# Designing a minibinder for ubiquitin-conjugating enzyme E2 13

The target is ubiquitin-conjugating enzyme E2 13: MNSQACLLLQKQLKDLCKHPVDGFSAGLVDEKNIFEWSVTIIGPPDTLYEGGFFYAIMSFPQNYPNSPPTVRFTSDIWHPNVYPDGRVCISILHPPGDDPSGYELASERWTPVHTVESIMLSIISMLSGPNDESPANVEAAKEWREKRDEFKKKVSRCVRKSQEMF

The starting binder is: SREAREARALFYRVMLIIASDPEAKRELGLALLRELRDEPGVREFNREALEEVIELMRRRDYKAALRRALEVARELKAQ

Backbone model:
Amino acid sequence: MNSQACLLLQKQLKDLCKHPVDGFSAGLVDEKNIFEWSVTIIGPPDTLYEGGFFYAIMSFPQNYPNSPPTVRFTSDIWHPNVYPDGRVCISILHPPGDDPSGYELASERWTPVHTVESIMLSIISMLSGPNDESPANVEAAKEWREKRDEFKKKVSRCVRKSQEMF
Amino acid sequence: SREAREARALFYRVMLIIASDPEAKRELGLALLRELRDEPGVREFNREALEEVIELMRRRDYKAALRRALEVARELKAQ
């Protein structure tokens, strides 16, 4: 199948293999399916997530890049912008179109210029600076604002848990 | 310090290599580990621990290499 999505994703995978990006690693869940990626983020130095291995799955739609992928952490992670089920909630992953909630500028939403690399770098940036104005996890956002030590303890547990799989 | 932060970032890049595709990127991982071991002035890392990870990578014992690297990472956070 030589769809636009398939060709773009094959190129992006090839480019990431040739020029790895600090902070994450990417591959395919199944070598036969270019639309499902396995990604691993190592928590950056000087963040609460430092040294954690956070696994996620990126699932691409058939009309990529017209629509964004979804990104879902499969590792436990405590973060205001990650739903309890692991889905990442950041503006660049929100489809263009109607958003009656109105918290995001249209210019901040998905555009077809985003790549796996730009998405992953945005997620890494999210780890350094949570956005608690439109949280996916209200409890984590409240702890971030009001009980930072409790937030740190829960994140530290996530980091340790991510490392214990070995 | 900036040097210490950069050293930890380099080490975490090595951990990603070991965890994801260690055979295909074995030589890169070894090169980075040796650079970290030999960096003058960086005191965060136990040199002997880095040498243990290097040897495990050389033997292609990637599961043990990752386990040892995780111990190193935990020791850094305990400091």

All structures and binding outcomes here are computed predictions, not laboratory measurements.

## Helix 3 and the contact face of helix 1

Binder Phe45, on helix 3, has no steady contact with the target. Would you agree that Phe45Glu makes a better binder?

No, predicted binding is about equal. Glu45 also makes no steady contact, which probably explains the tolerance. The starting design remains the running best.

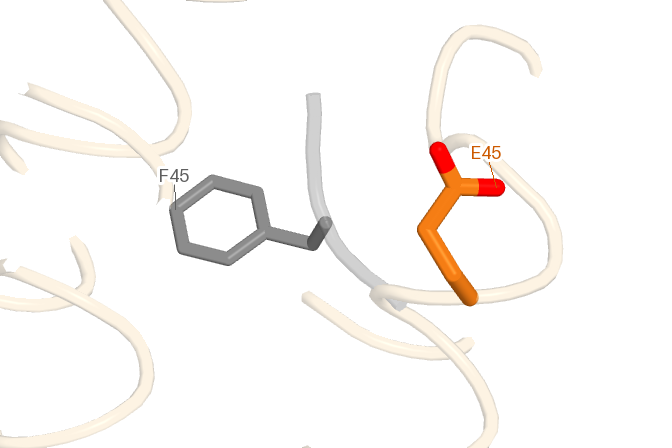
Phe45Glu is overlaid on the new pose, old side chain gray and new orange, with no target residue (blue in other close-ups) near enough to draw. Only one of the repeated predictions is pictured each time, with dashes for its possible hydrogen bonds; some don't hold up in repeat predictions, and the text doesn't count them.

Binder Ala19, on helix 1, rests against target Phe53. Is Ala19Val likely to strengthen binding?

Yes, predicted binding improves, and this becomes the running best. Val19 only grazes target Ser25 and Phe53, so the benefit may arise elsewhere, perhaps in a new hydrogen bond from binder Arg74 to target Gln163.

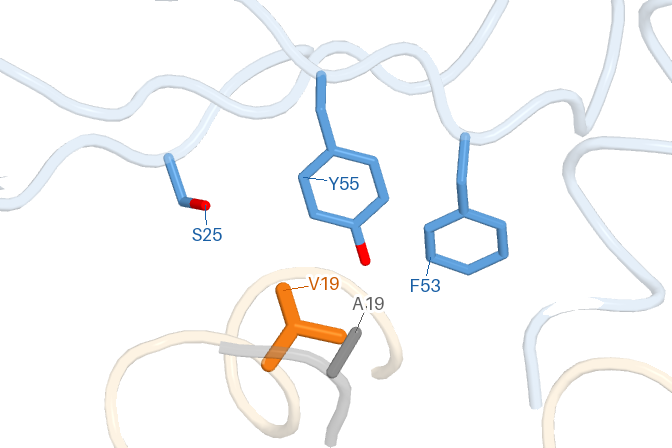
Ala19Val is shown with target Ser25, Phe53 and Tyr55.

Binder Tyr12 lies against target Ile42, Pro45, Glu50 and Gly51, and hydrogen-bonds to Glu50. What happens to binding with Tyr12Arg?

It is predicted to weaken. Arg12 keeps only target Ile42 and Pro45, while binder Arg5 and Arg8 lose their salt bridges. These lost interactions may account for the cost.

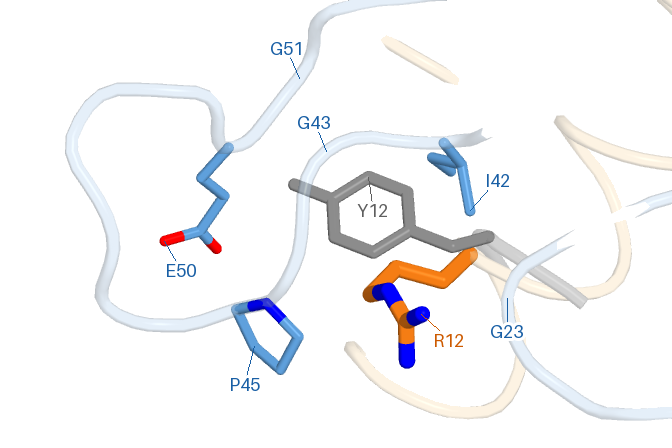
Tyr12Arg is shown with target Ile42, Pro45, Glu50 and Gly51.

The next round pairs that replacement with one at binder Phe11, which has no steady target contact. Does Phe11Ile/Tyr12Arg make a better or a worse binder?

A better one, by prediction, and both replacements join the running best. The pose shifts, binder Leu70 meets target Phe53, and binder Lys77 forms a salt bridge with target Glu50. Comparison with the previous round credits Phe11Ile, at least alongside Arg12. Ile11 makes no steady contact, so it may act by changing how the helices sit.

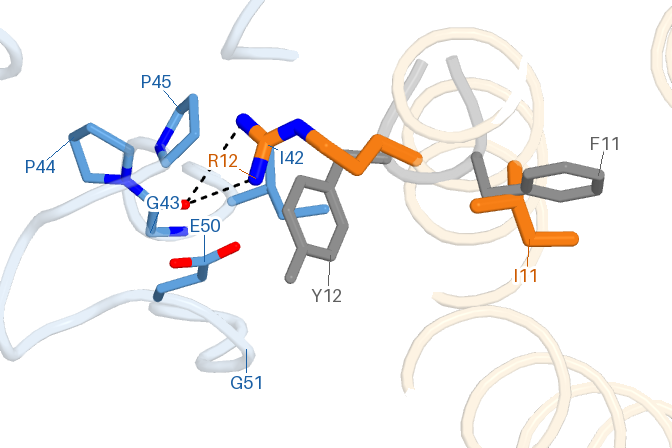
Phe11Ile/Tyr12Arg is shown with target Ile42, Pro45 and Glu50.

## The target's strands and C-terminus

Binder Leu16 nestles among target Phe24, Ser25, Thr40 and Ile42, while binder Leu66, on helix 4, touches target Phe53 and Phe166. What is the verdict on Leu16Ile/Leu66Tyr?

Detrimental, in the prediction. Both positions keep their partners, and Tyr66 adds a hydrogen bond to the backbone of target Gly51. However, binder Met15 loses target Phe53, and binder Ser20 loses its bond to target Ser25. The new shapes may displace their neighbors, though neither can be blamed alone.

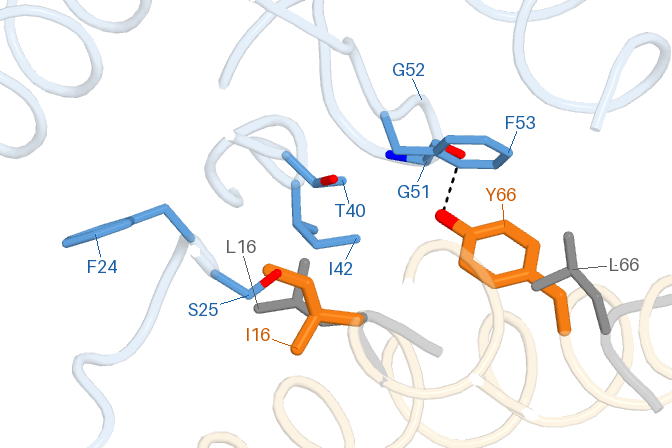
Leu16Ile/Leu66Tyr is shown with target Phe24, Ile42, Gly51 and Phe53.

Leu16Gln puts a polar amide into the binder leucine's site beside target Phe24 and Ile42. What does it do to the strength of the complex?

It greatly weakens the modelled complex. Gln16 hydrogen-bonds to target Ser25 and the backbone of Val21, Gly23 and Phe24, but gives up packing against Phe24, Ser25 and Thr40. The new bonds probably cannot repay the lost packing and the cost of stripping water from an amide.

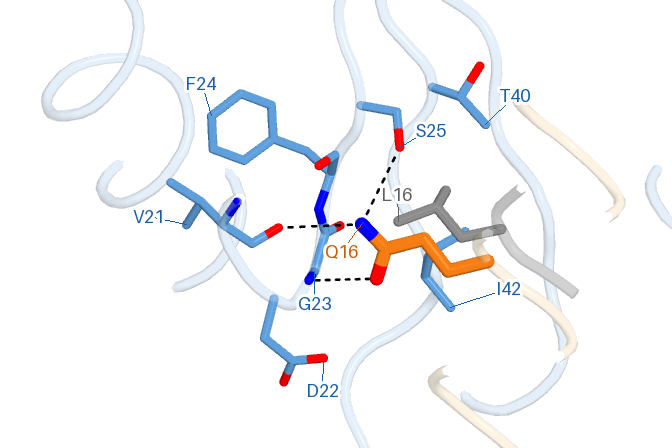
Leu16Gln is shown with target Val21, Gly23, Phe24, Ser25 and Ile42.

Binder Arg12 touches target Ile42 and Pro45, and binder Lys63 leans on target Phe166 and hydrogen-bonds to its backbone. Would you agree that Arg12Asn/Lys63Val beats the running best?

No, it is predicted to bind worse. Asn12 trades target Pro45 for a hydrogen bond to the Gly43 backbone, and Val63 makes no steady contact. Binder Arg5 and Arg8 regain salt bridges to target Asp46, apparently too little to offset the losses.

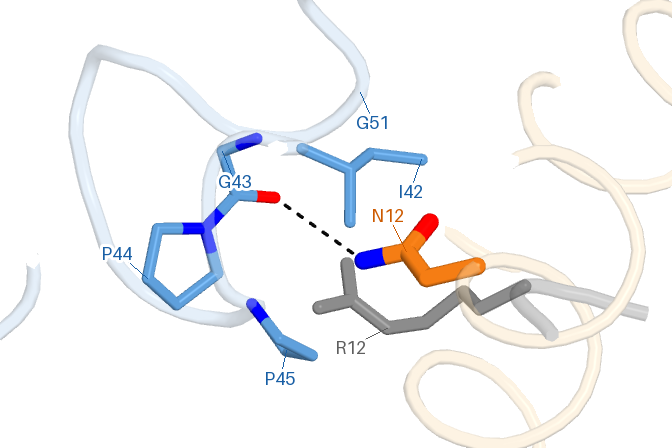
Arg12Asn is shown with target Ile42, Gly43 and Pro45.

Binder Leu66 touches two aromatic rings, target Phe53 and Phe166. Is Leu66Phe likely to strengthen binding?

No, predicted binding is far weaker, and no reliable pose emerges. Together with the earlier tyrosine variant, this suggests that the site suits leucine better than a bulky, rigid ring.

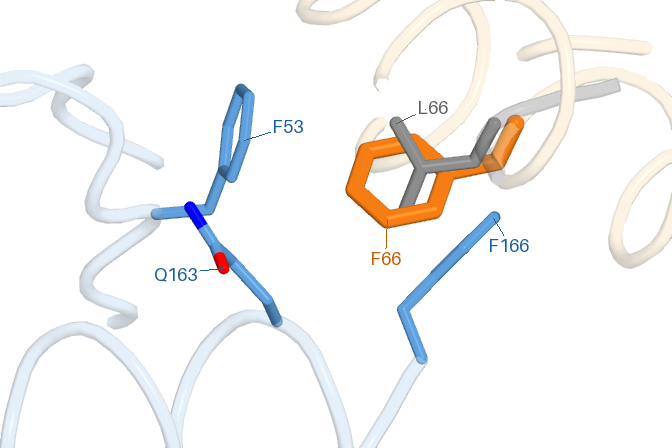
Leu66Phe is shown with target Phe53, Gln163 and Phe166.

Binder Leu16 covers the patch around target Ile42. Binder Val19 now touches target Phe53 and Phe166, with its backbone hydrogen-bonded to target Tyr55. What happens with Leu16Ala/Val19Ser?

Computed binding falls sharply, leaving no dependable pose. Both replacements remove nonpolar surface, a plausible cause, though their shares cannot be separated.

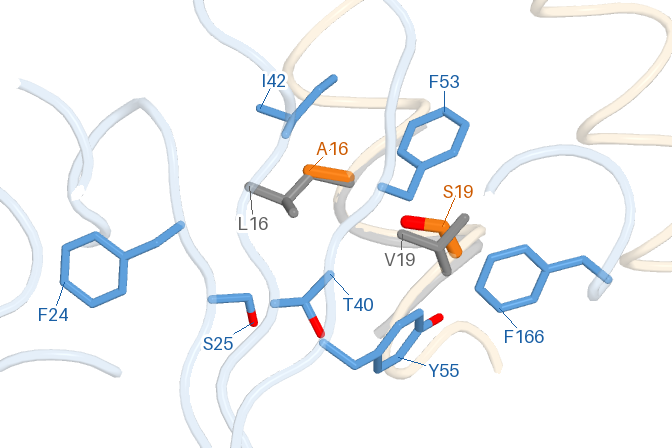
Leu16Ala/Val19Ser is laid onto the earlier pose beside target Phe24, Ile42, Phe53 and Tyr55.

Leu16Thr changes only the binder residue facing target Phe24, Ser25, Thr40 and Ile42. Does it give a better or a worse binder?

A far worse one, by prediction, and its placement is uncertain. Threonine is shorter, more polar and less favorable in a helix, so it probably fills this site poorly.

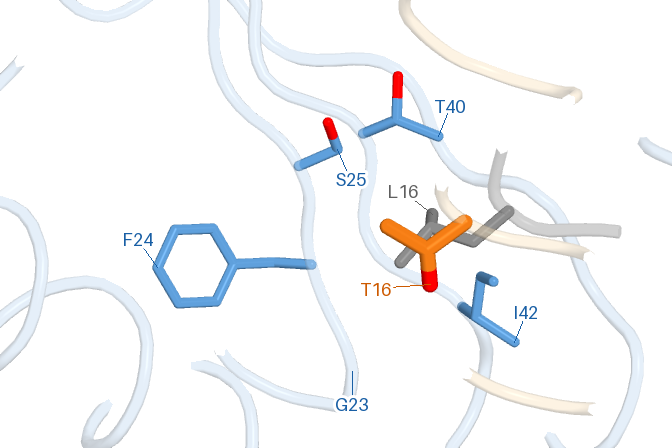
Leu16Thr is shown with target Phe24, Ser25, Thr40 and Ile42.

## Charged side chains around the interface

Binder Arg13 just brushes target Asp22, while binder Lys63 holds target Phe166. What is the verdict on Arg13Asp/Lys63Leu?

Strongly detrimental to predicted binding, with no trustworthy pose. Asp13 may repel target Asp22, and leucine cannot supply lysine's side-chain hydrogen bond. Either could contribute.

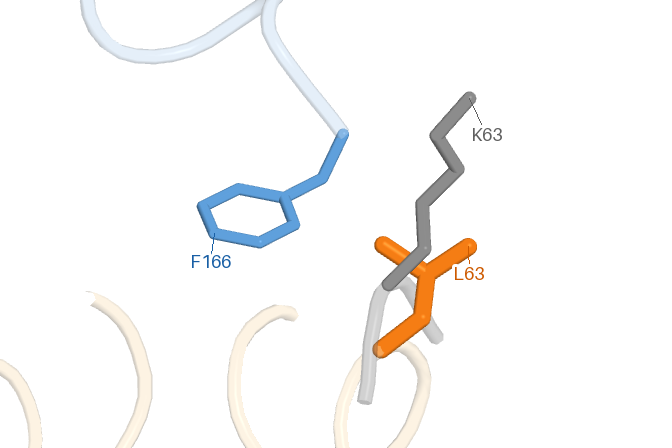
Lys63Leu is shown with target Phe166.

Leu16Ala/Lys63Arg shortens the binder side chain at target Ile42 and keeps a positive charge beside target Phe166. What does it do to the strength of the complex?

The complex is predicted to be much weaker, and its contacts cannot be assigned. The other position 16 variants make Ala16 the likelier cause, but this round does not isolate it.

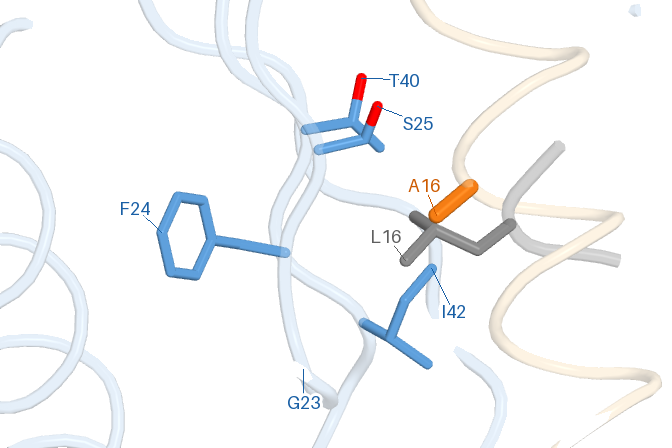
Leu16Ala is shown with target Phe24, Ser25, Thr40 and Ile42.

Binder Leu70 sits against target Phe53 and Gln163, and binder Lys63 against target Phe166. Would you agree that Lys63Ser/Leu70Lys improves on the running best?

No, it is expected to bind far worse. Ser63 has no steady contact, and Lys70 retains only target Phe53. Loosening the hold on the target's C-terminus and bringing a charge onto a nonpolar surface may both hurt.

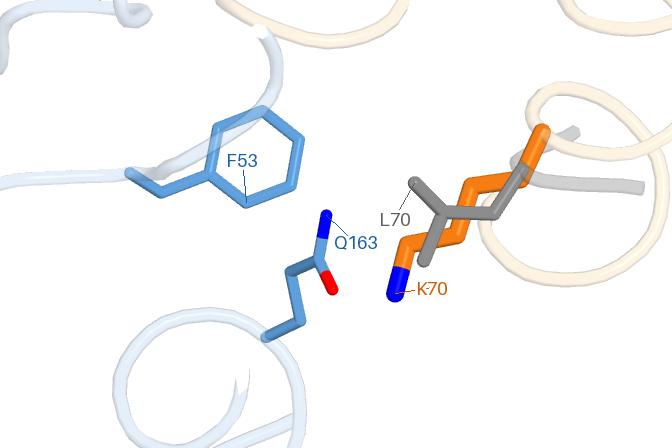
Leu70Lys is shown with target Phe53 and Gln163.

Binder Lys25, on helix 2, hydrogen-bonds to target Ser25. Is Lys25Asn likely to strengthen binding?

No, modelled binding weakens. Asn25 makes no lasting contact, probably because it is too short to reach.

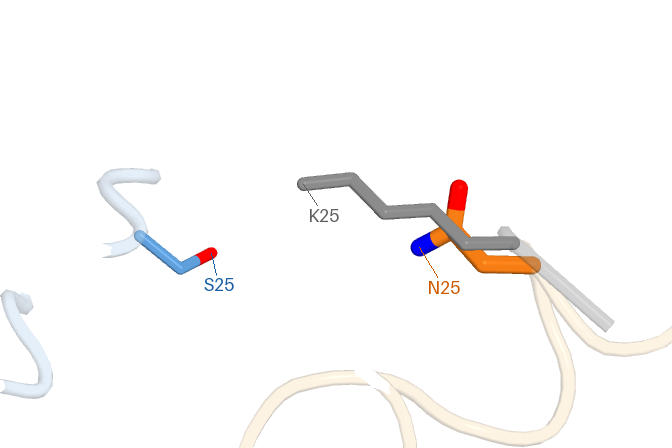
Binder Lys25Asn is shown with target Ser25.

## Around target Phe53 and Gln163

Binder Ile18 has no steady target contact, while binder Val19 meets target Phe53, Tyr55 and Phe166. What happens to binding with Ile18Leu/Val19Ala?

It improves in the prediction, and both replacements enter the running best. Leu18 makes no steady contact, and Ala19 keeps target Phe53 and the backbone bond to Tyr55. Binder Ser20 gains target Thr40, and binder Arg67 takes over from Lys63 in hydrogen-bonding to target Phe166. Valine outperformed alanine earlier, so either the preference depends on context or Leu18 supplies the gain.

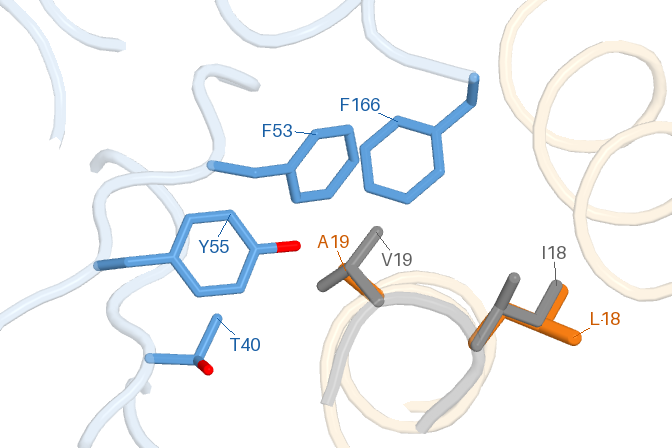
Ile18Leu/Val19Ala is shown with target Thr40, Phe53, Tyr55 and Phe166.

Binder Leu66 and Leu70 share target Phe53 and touch target Phe166 and Gln163, respectively. Does Leu66Trp/Leu70Tyr make a better or a worse binder?

A much worse one is predicted, without a credible pose. Two large rings probably crowd the interface, in line with the other aromatic replacements at position 66.

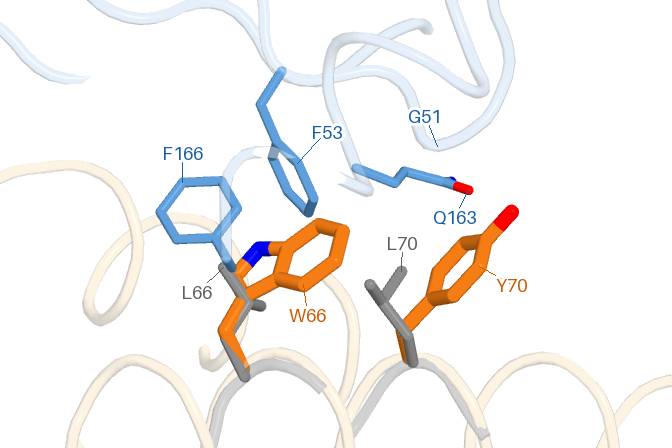
Leu66Trp/Leu70Tyr is laid onto the earlier pose beside target Gly51, Phe53, Gln163 and Phe166.

Binder Arg74 hydrogen-bonds to target Gln163, which binder Leu70 touches along with target Phe53. What is the verdict on Leu70Arg/Arg74Lys?

Detrimental to computed binding. Arg70 keeps both partners and hydrogen-bonds to target Gln163, but Lys74 loses contact. The bond has merely moved, while a charge beside target Phe53 may be costly.

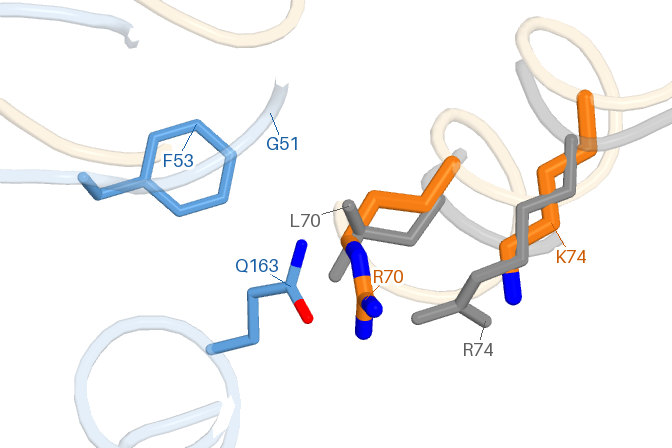
Leu70Arg/Arg74Lys is shown with target Gly51, Phe53 and Gln163.

## The whole interface

The overall best design carries Phe11Ile/Tyr12Arg/Ile18Leu, with position 19 back at alanine, and is predicted to bind far better than the start.

Its sequence is: SREAREARALIRRVMLILASDPEAKRELGLALLRELRDEPGVREFNREALEEVIELMRRRDYKAALRRALEVARELKAQ

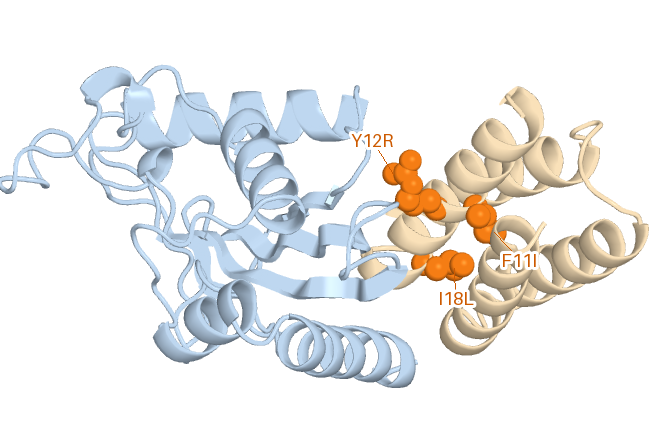
The final complex shows the target in pale blue and the binder in pale orange, with side chains that differ from the start as orange spheres.

The predictions favor a nonpolar center built from binder helices 1 and 4. Leu16 covers the target patch around Phe24, Thr40 and Ile42, while binder Met15, a small nonpolar residue at 19, Leu66 and Leu70 gather around target Phe53. Leucine fares best among the residues tried at 16, 66 and 70, although 70 is never changed alone.

Around that center, they favor long, positive binder side chains: Lys63 and Arg67 at target Phe166, Arg74 at target Gln163, and Lys77 at target Glu50. Lysine is also preferred to asparagine at binder position 25. Binder Arg12 lies against target Ile42 and Pro45 but is favored only alongside Ile11, so positions without direct contact deserve attention too.

They disfavor short or polar residues at binder position 16 and aromatic rings at 66. Paired replacements also caution against a positive charge at 70, an acid at 13 and giving up Lys63. In these models, extra hydrogen bonds do not make up for lost nonpolar packing.